Edits to an antibody Fv against a bacterial DUF5615 domain-containing protein

The target was a bacterial DUF5615 domain-containing protein with the sequence: MKVLLDVGVSPRLRRPLREQLGVVAVESAELHNWGSLRDDELLAAAKRGGFTAFVTTDKRMAAEQPHAPVAIIAVDHGTRAGLVAGAAGIAEAIRSTRPGEHRLVPIARVRR

The starting Fv, numbered sequentially along each chain, was: VH: EVQLVQSGAEVKKPGDSLKISCKGSGYDVLKYYLGWVRQKPGKGLEWMGIIYPGDNFTRYSPSSLGQVSISVDKSISTAYLQWSSLKASDTAMYYCARRPELPRRGKNPSGKQYWGQGTLVTVSS VL: QSVLTQPPSVSAAPGQKVTISCSGSNSNSDFFGVSWYQQLPETAPKLLIYENNKRASGIPDRFSGSKSGTSATLGITGLQTGDEADYYCGTTHIKKVGEVFGTGTKVTVL

Computed backbone of the complex, before any changes:
């Protein structure tokens, strides 16, 4: 299992997500300079890179890609605090979502 | 405005240690990937490695792995590229560069890239 | 070996058009998102084109990019003396960190 974080998802989710999922690779799209890709190119690159799940704040992309080659996990907020607090829910969605499917994970907005 | 200001030129001998710096300002340094690019005399550009200052996650190119160290001092928003033992083949111009903000969805293409002014390192006997 | 090959040099008179090719060393479509950079003498590289054909902020429309398969092209129309520089293509690769840069092309304005 290999998880890709979109440019809008804080890379600080990497560690809490690995703690929930065990031995998995979690990488940011920004690491590979894939943030410059169109949505279809990005999802194709993710598939070819061995990624099985894609975490994004872009809820429209999740709805617009019904045949995506990876599972799409859409989150409400990309803030570090909210994502870290919601890491268990994100991990659950990753385990239960298949390629071509998508899941919305509500993330509480953390203030202060 | 976003700025990356690098330390000054260095003249060294083989075997010397060296630590060059890149200070970021005008943005939240902890939220953007930063990398180092090498350009040897008369040659092209080569990424050496990339760090995420927010959690110190670092990835090196194969040619740089074990040869240099990339680090960040968060308290002064400064990234470093460091050698424990320079070689003559380390003679090059070194740039730090922040990853651009590229639109995935949007009104304003990020398209903007930020590079330091370069640090010339000369290693000679 | 991930090598992006460019012609070593091209030249033209002011006002003319030049094109610069960038091609991968293998024929599969592992190229993702081609960028183009201008490096004026003794300066840091400057992003011209990203995502194959989109101009970076502030870049005039006489600079254009295109991609077909494993080959990409930078076009410069209305060539000016200030365009004399080294030009690099760059692309993401599935297995590489950052970008893989091309071999570089020197543009000379005659």
């Amino acid at each position: 299992m290999k998880v890709l974080l979109d440019v809008g998802v804080s890379p600080r989710l990497r560690r809490p997500l690995r703690e929930q999922l065990g031995v998995v690779a979690v990488e940011s799209a920004e690491l590979h300079n894939w943030g410059s890709l169109r949505d279809d190119e990005l999802l194709a690159a993710a598939k070819r890179g061995g990624f099985t799940a894609f975490v994004t704040t872009d809820k429209r992309m999740a709805a617009e890609q019904p045949h995506a080659p990876v599972a799409i996990i859409a989150v409400d907020h990309g803030t570090r605090a909210g994502l870290v607090a919601g890491a268990a829910g994100i991990a659950e969605a990753i385990r239960s979502t298949r390629p071509g499917e998508h899941r919305l994970v509500p993330i509480a907005r953390v203030r202060r | 405005e976003v700025q990356l200001v690098q330390s000054g030129a260095e003249v060294k001998k083989p075997g010397d240690s060296l630590k060059i710096s890149c200070k970021g300002s005008g943005y939240d340094v902890l939220k953007y990937y930063l990398g180092w690019v090498r350009q040897k005399p008369g040659k092209g550009l080569e990424w050496m490695g990339i760090i995420y200052p927010g959690d110190n996650f670092t990835r090196y190119s194969p040619s740089s792995l074990g040869q240099v160290s990339i680090s960040v001092d968060k308290s002064i928003s400064t990234a470093y590229l460091q050698w424990s033992s320079l070689k003559a083949s380390d003679t090059a111009m070194y740039y730090c560069a922040r990853r651009p903000e590229l639109p995935r969805r949007g009104k304003n293409p990020s398209g903007k890239q930020y590079w330091g002014q370069g640090t010339l390192v000369t290693v000679s006997s | 070996q991930s090598v992006l090959t460019q012609p070593p040099s091209v030249s033209a008179a002011p006002g003319q058009k030049v094109t610069i090719s960038c091609s991968g060393s293998n024929s599969n479509s592992d190229f993702f998102g081609v960028s183009w950079y201008q490096q004026l003498p003794e300066t840091a590289p400057k992003l011209l084109i990203y995502e194959n054909n989109k101009r970076a902020s502030g870049i005039p429309d006489r600079f254009s990019g295109s991609k077909s398969g494993t080959s990409a092209t930078l076009g410069i129309t209305g060539l000016q003396t200030g365009d004399e520089a080294d030009y690099y293509c760059g692309t993401t690769h599935i297995k590489k960190v950052g970008e893989v840069f091309g071999t570089g092309t020197k543009v000379t304005v005659l």

All structures and outcomes were computed, so each verdict reflects a prediction and not an experiment.

The first candidate had leucine in place of heavy-chain Phe57, which packed on target Arg14 and Leu31, and lysine in place of heavy-chain Arg104, which formed salt bridges with target Asp6 and Asp39 and lay against Val7 and Met61. It underperformed the starting design in silico, leaving that design as the reference. No reliable pose emerged. Although lysine keeps the charge, losing arginine's branched tip or the phenyl ring may have mattered.

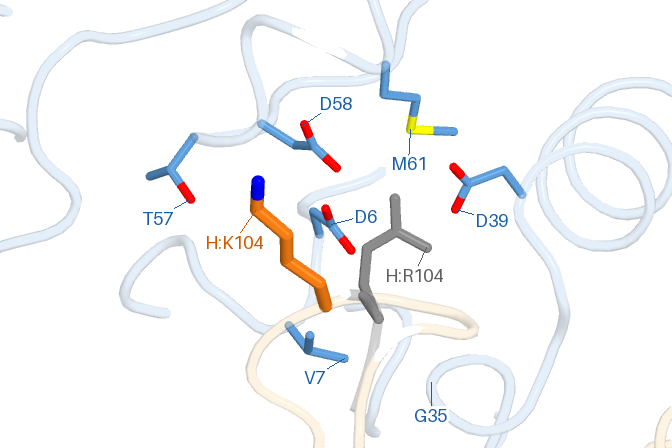
Lysine in place of heavy-chain Arg104, laid onto the earlier pose near target Asp6, Asp39 and Met61, with the old side chain gray, the new one orange and target residues blue. Here and below, any dashes link polar atoms that lie close in one sampled model; only those that persist from model to model count as bonds in the text.

The second had serine in place of heavy-chain Leu102, which rested on target Gly35 and Ser36. Tyrosine replaced light-chain Phe32, which packed on target Leu37 and Ala45, and methionine replaced light-chain His93, which grazed target Trp34. These edits were predicted to weaken binding greatly and were dropped. The complex was too uncertain to single out a cause.

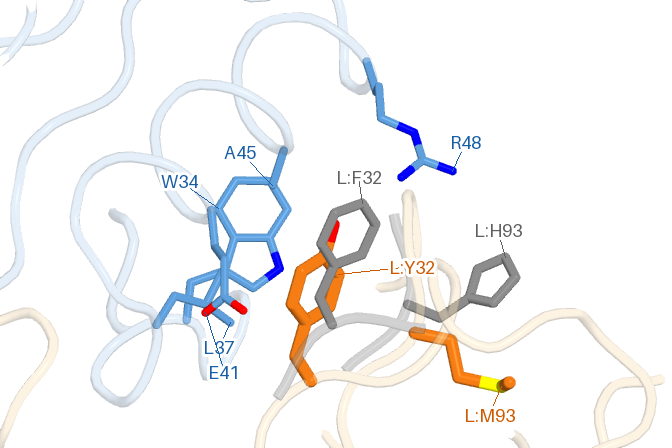
Tyrosine in place of light-chain Phe32 and methionine in place of His93, near target Trp34, Leu37 and Ala45.

Next came leucine in place of heavy-chain Tyr33, which hydrogen-bonded to target Arg14 and Ser28 and packed on Pro11, Glu30 and Leu31. Glutamate replaced heavy-chain Pro100, which had no steady contact, and glycine replaced light-chain Asp30, the salt-bridge partner of target Arg48. The candidate underperformed badly in silico and could not be placed with confidence. Lost polar bonds or a loosened CDR-H3 could have been responsible.

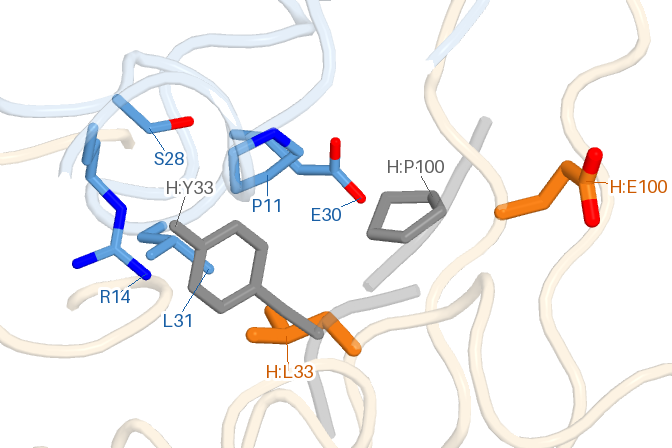
Leucine in place of heavy-chain Tyr33 and glutamate in place of Pro100, near target Arg14, Ser28 and Leu31.

The fourth candidate combined glutamate in place of heavy-chain Tyr33, serine in place of heavy-chain Leu102, and leucine in place of light-chain Thr92, which packed on target Asn33 and Trp34. Predicted binding weakened sharply, and the reference stood. The pose was unresolved, but a carboxylate near target Glu30 would plausibly be a poor substitute for the tyrosine ring.

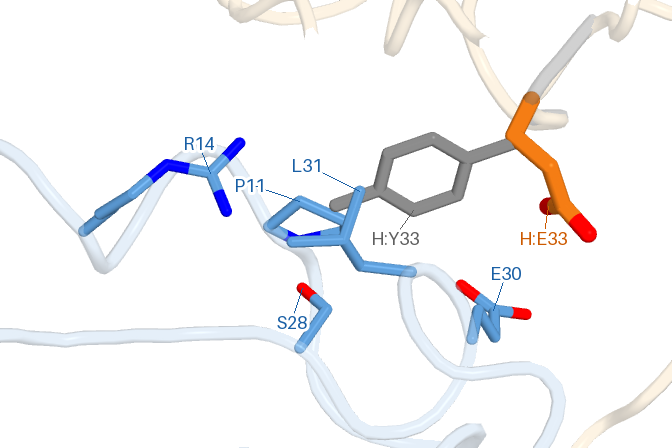
Glutamate in place of heavy-chain Tyr33, laid onto the earlier pose near target Arg14, Glu30 and Leu31.

The fifth had histidine in place of light-chain Tyr50, a framework residue without steady target contact. It outperformed in silico and became the reference. Histidine made no steady contact either, so the contacts did not explain the gain.

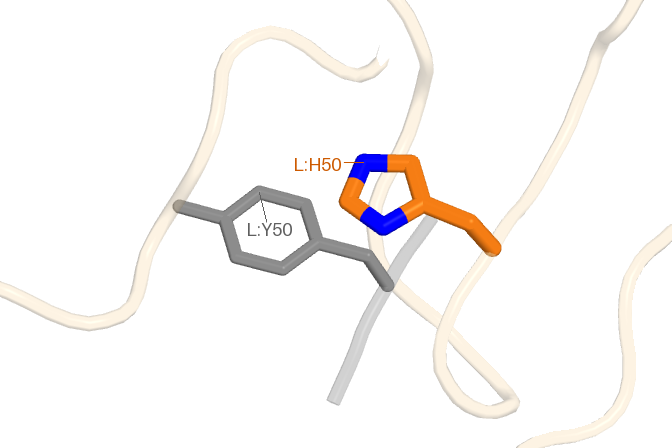
Histidine in place of light-chain Tyr50, with no target residue close enough to be drawn.

The sixth had leucine in place of light-chain Glu51, which in the new reference hydrogen-bonded to target Ser36, and tryptophan in place of light-chain Thr92, now only brushing target His32, Asn33 and Trp34. The pair was predicted to weaken binding and was set aside. Leucine packed on Ser36 and tryptophan on His32 and Asn33, while heavy-chain Tyr52 lost contact with target Arg12. The added bulk apparently did not make up for the lost interactions.

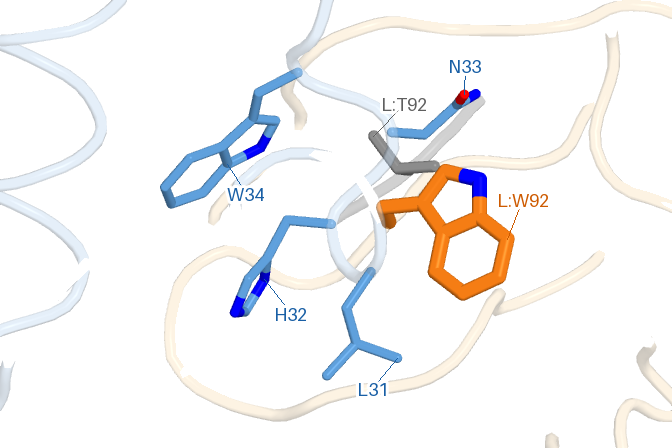
Tryptophan in place of light-chain Thr92, near target His32, Asn33 and Trp34.

The seventh had phenylalanine in place of heavy-chain Arg104, now salt-bridged to target Asp58, and lysine in place of heavy-chain Arg105, bridged to target Asp39 and Asp58. In silico it underperformed by a wide margin. No dependable pose was found, though this acidic patch may favor arginines, which offer both positive charge and several hydrogen-bond donors.

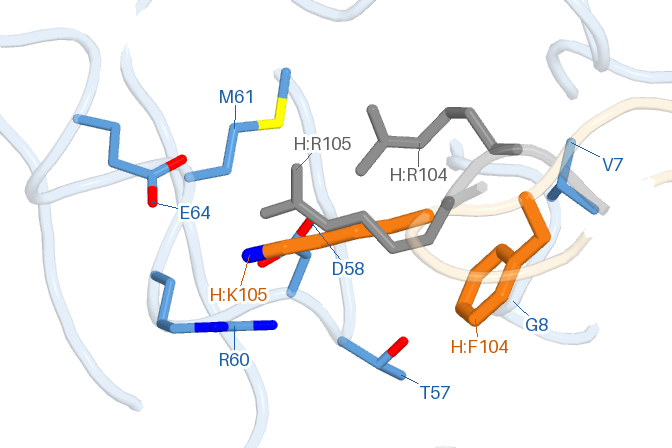
Phenylalanine in place of heavy-chain Arg104 and lysine in place of Arg105, laid onto the earlier pose near target Asp58 and Met61.

The eighth had alanine in place of light-chain Val97, which packed on target Leu31. This edit was predicted to weaken binding and was not kept. Alanine made no steady contact, although light-chain Phe32 gained packing on target Arg48 and light-chain Thr92 on target His32. A methyl group was probably too short to cover Leu31.

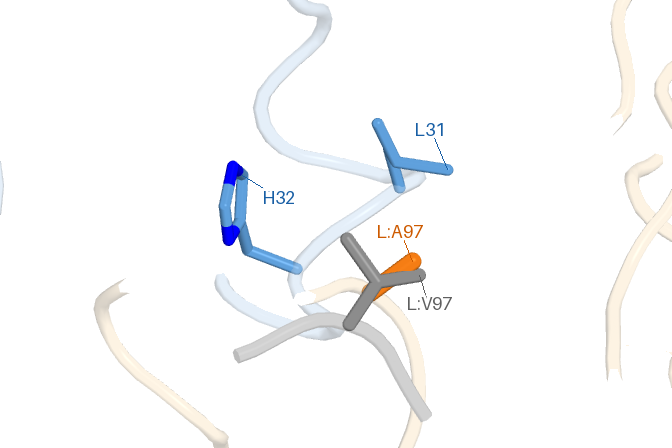
Alanine in place of light-chain Val97, near target Leu31 and His32.

The ninth had leucine in place of heavy-chain Phe57, still against target Arg14 and Leu31, and arginine in place of heavy-chain Pro109, which skimmed target Ser36. It underperformed severely in silico, and its placement was uncertain. Both candidates with this leucine had fared worse, hinting that a flat ring suited the site, but neither isolated the edit.

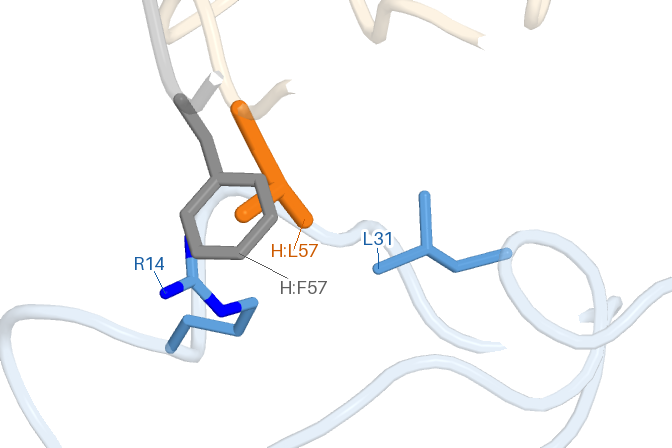
Leucine in place of heavy-chain Phe57, near target Arg14 and Leu31.

The tenth had leucine in place of heavy-chain Tyr52, which packed on target Pro11 and Arg12, and histidine in place of heavy-chain Gly54, whose backbone hydrogen-bonded to that arginine. Alanine also replaced light-chain Glu51, the partner of target Ser36. A large loss of binding was predicted, so the reference remained. Leucine retained only Pro11, while histidine and alanine merely packed where hydrogen bonds had been. Heavy-chain Tyr33 lost its bond to target Arg14, and heavy-chain Asp55 its packing on Arg12, suggesting a disturbed fit around both arginines.

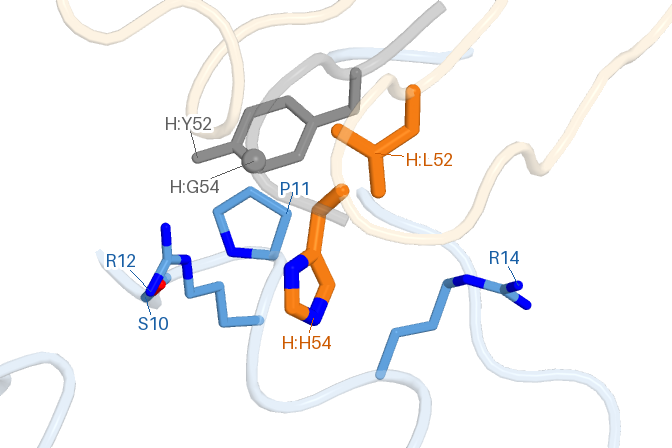
Leucine in place of heavy-chain Tyr52 and histidine in place of Gly54, near target Pro11, Arg12 and Arg14.

The eleventh had leucine in place of light-chain Phe32, which lay on target Leu37 and Ala45, and valine in place of light-chain Ile94, which packed on target Trp34, Ala45 and Arg48. Leucine also replaced light-chain Lys96, in faint contact with target His32. Together they were predicted to strengthen binding, and this candidate became the reference. Leu32 packed on Trp34, Val94 added target Gly49 to its contacts, and the Leu96 backbone hydrogen-bonded to His32. Smaller nonpolar side chains may have let the loops settle closer, though no edit could be credited alone.

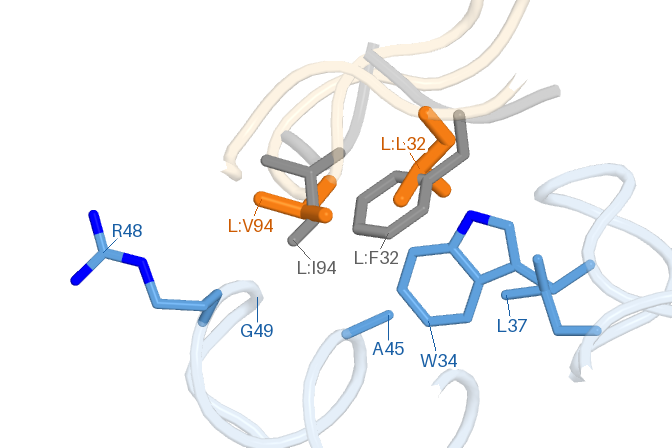
Valine in place of light-chain Ile94 and leucine in place of Phe32, near target Trp34, Ala45 and Arg48.

The twelfth had valine in place of heavy-chain Tyr33, which bonded to target Arg14 and Ser28. Glutamine replaced both light-chain Asp30, paired with target Arg48, and light-chain Val94, seated on the target's Trp34 patch. It greatly underperformed the reference in silico. The Fv adopted a different pose, with Val33 grazing target Ser36 and Leu37, Gln94 grazing target Arg38 and Asp39, and Gln30 lacking a steady partner. Removing anchors from both chains probably undid the original fit.

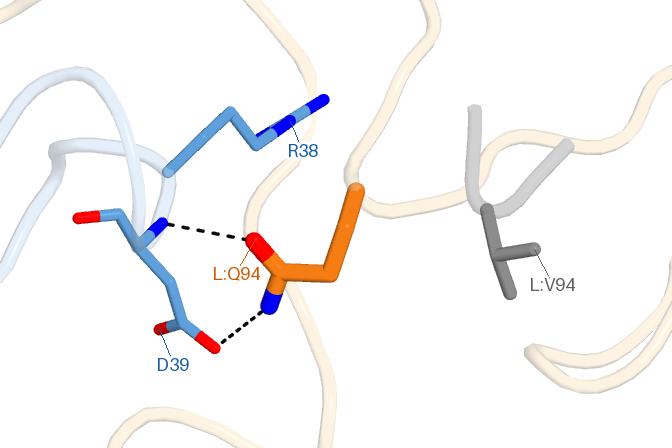
Glutamine in place of light-chain Val94, with the old binder laid onto the new pose, near target Arg38 and Asp39.

The thirteenth had asparagine in place of heavy-chain Leu102, by then only brushing target Val7 and Glu30, and methionine in place of light-chain Leu32 and Val94, both on target Trp34. Binding was predicted to weaken markedly, and the edits were discarded. With no trustworthy pose, crowding by the longer methionines remained only a possibility.

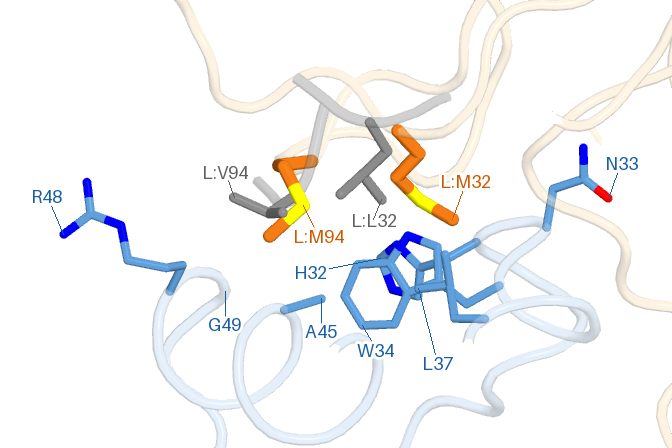
Methionine in place of light-chain Val94 and Leu32, laid onto the earlier pose near target Trp34, Ala45 and Arg48.

The fourteenth had leucine in place of heavy-chain Tyr33, the partner of target Arg14 and Ser28. Serine replaced light-chain Thr92, lightly touching target His32 and Trp34, and proline replaced light-chain Val97, on target Leu31. This candidate underperformed heavily in silico and yielded no clear pose. Losing the tyrosine or reshaping CDR-L3 with proline could each have contributed.

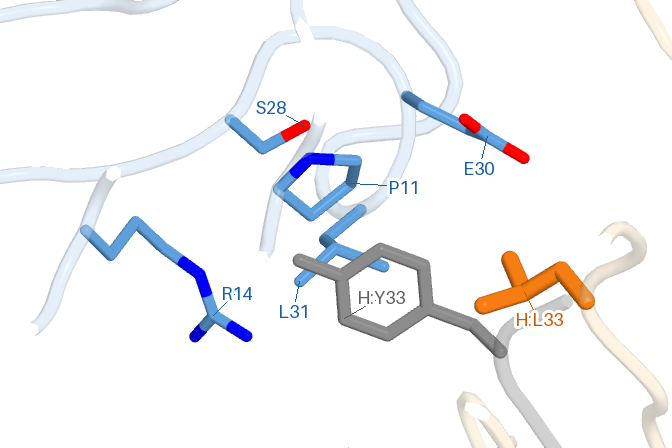
Leucine in place of heavy-chain Tyr33, near target Arg14, Ser28 and Leu31.

The fifteenth paired leucine in place of heavy-chain Tyr33 with alanine in place of heavy-chain Tyr52, which packed on target Pro11 and Arg12. Much weaker binding was predicted, and the reference held. The docking was unreliable, perhaps because two neighboring aromatic supports were removed together.

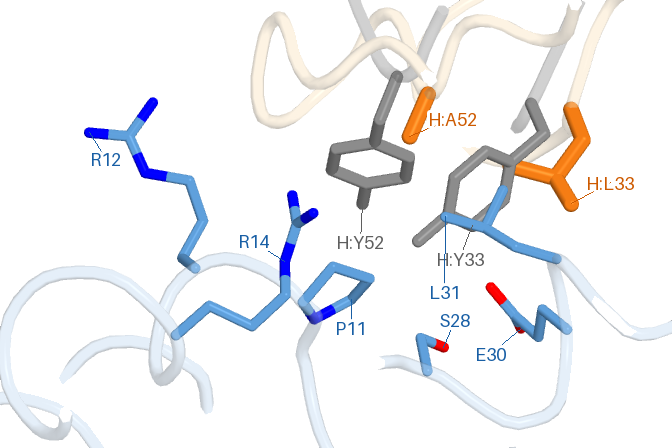
Leucine in place of heavy-chain Tyr33 and alanine in place of Tyr52, near target Pro11, Arg12 and Arg14.

The sixteenth had histidine in place of light-chain Ser29, which scarcely reached target Arg48, and valine in place of light-chain Leu32, on target Trp34. It outperformed in silico and was carried forward as the reference. His29 made a backbone hydrogen bond to Arg48, and Val32 packed on target Trp34, Leu37 and Ala45. Light-chain Thr92 gained a hydrogen bond to Trp34, and light-chain Glu51 one to the backbone of target Arg38, despite nearing the like-charged target Glu41. A snugger light-chain fit probably explained the pair's advantage.

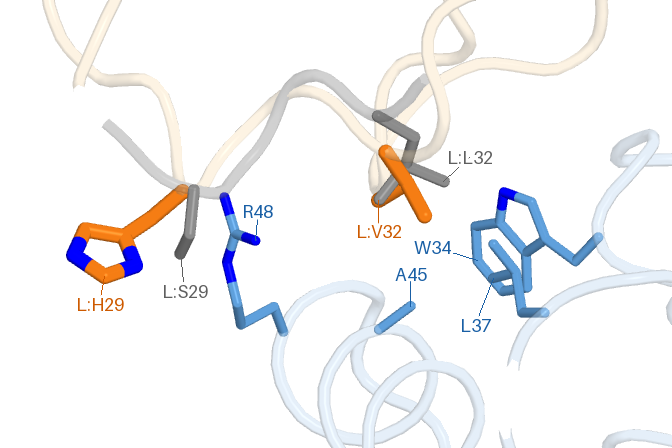
Valine in place of light-chain Leu32 and histidine in place of Ser29, near target Trp34, Leu37 and Arg48.

The seventeenth had only leucine in place of heavy-chain Tyr33, which packed on target Pro11, Glu30 and Leu31 and hydrogen-bonded to Arg14 and Ser28. It was predicted to weaken binding drastically and was rejected. No confident complex formed. Since this edit sufficed alone, and valine and glutamate had also appeared only in much poorer candidates, the site likely needed the ring, its hydroxyl or both.

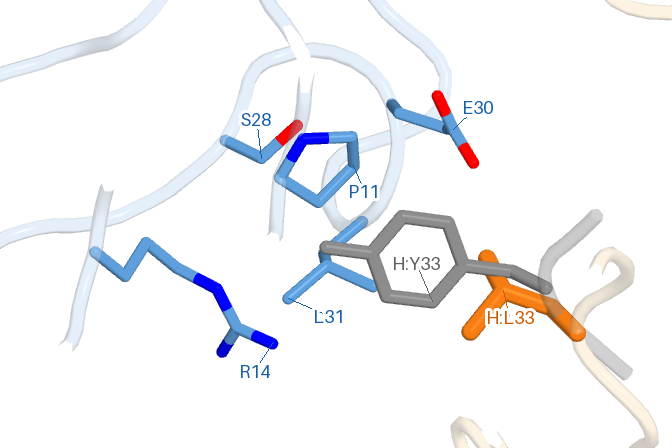
Leucine in place of heavy-chain Tyr33, near target Pro11, Arg14, Ser28 and Glu30.

The sixteenth candidate was the best overall, far outperforming the start in silico with a confidently modelled interface. It kept the heavy chain unchanged and carried light-chain His29, Val32, His50, Val94 and Leu96.

Its sequence was: VH: EVQLVQSGAEVKKPGDSLKISCKGSGYDVLKYYLGWVRQKPGKGLEWMGIIYPGDNFTRYSPSSLGQVSISVDKSISTAYLQWSSLKASDTAMYYCARRPELPRRGKNPSGKQYWGQGTLVTVSS VL: QSVLTQPPSVSAAPGQKVTISCSGSNSNHDFVGVSWYQQLPETAPKLLIHENNKRASGIPDRFSGSKSGTSATLGITGLQTGDEADYYCGTTHVKLVGEVFGTGTKVTVL

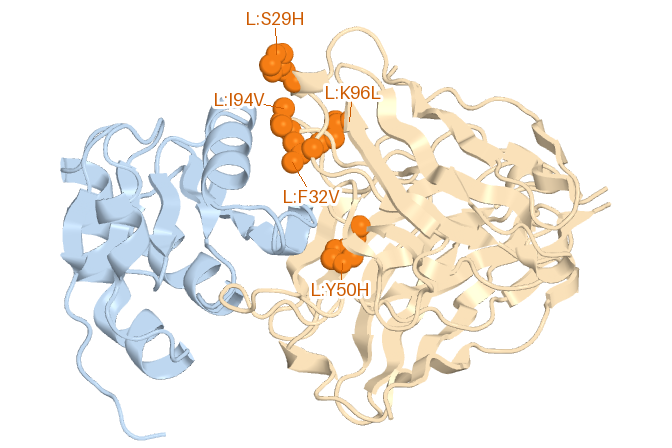
The whole final complex, with the target pale blue, the binder pale orange and side chains that differ from the start as orange spheres.

The predictions favored tyrosine at heavy-chain position 33, hydrogen-bonding to target Arg14 and Ser28, and valine over alanine at light-chain position 97, covering target Leu31. Around target Pro11, Arg12 and Arg14, the best design retained aromatic heavy-chain Tyr52 and Phe57, small Gly54 and acidic Asp55, while heavy-chain Arg99 bonded to the backbone of target Glu30 and Leu31. On the target's Trp34, Leu37 and Ala45 patch, the predictions favored compact nonpolar residues at light-chain positions 32 and 94, with light-chain Asp30 pairing with target Arg48 and light-chain Thr92 and Glu51 supplying hydrogen bonds.

The clearest edit to avoid was replacing heavy-chain Tyr33. Combined edits also argued, less firmly, against long or polar residues on the Trp34 patch, against trading hydrogen bonds for bulk, and against altering heavy-chain Arg104 and Arg105, although those arginines were not among the final design's main contacts.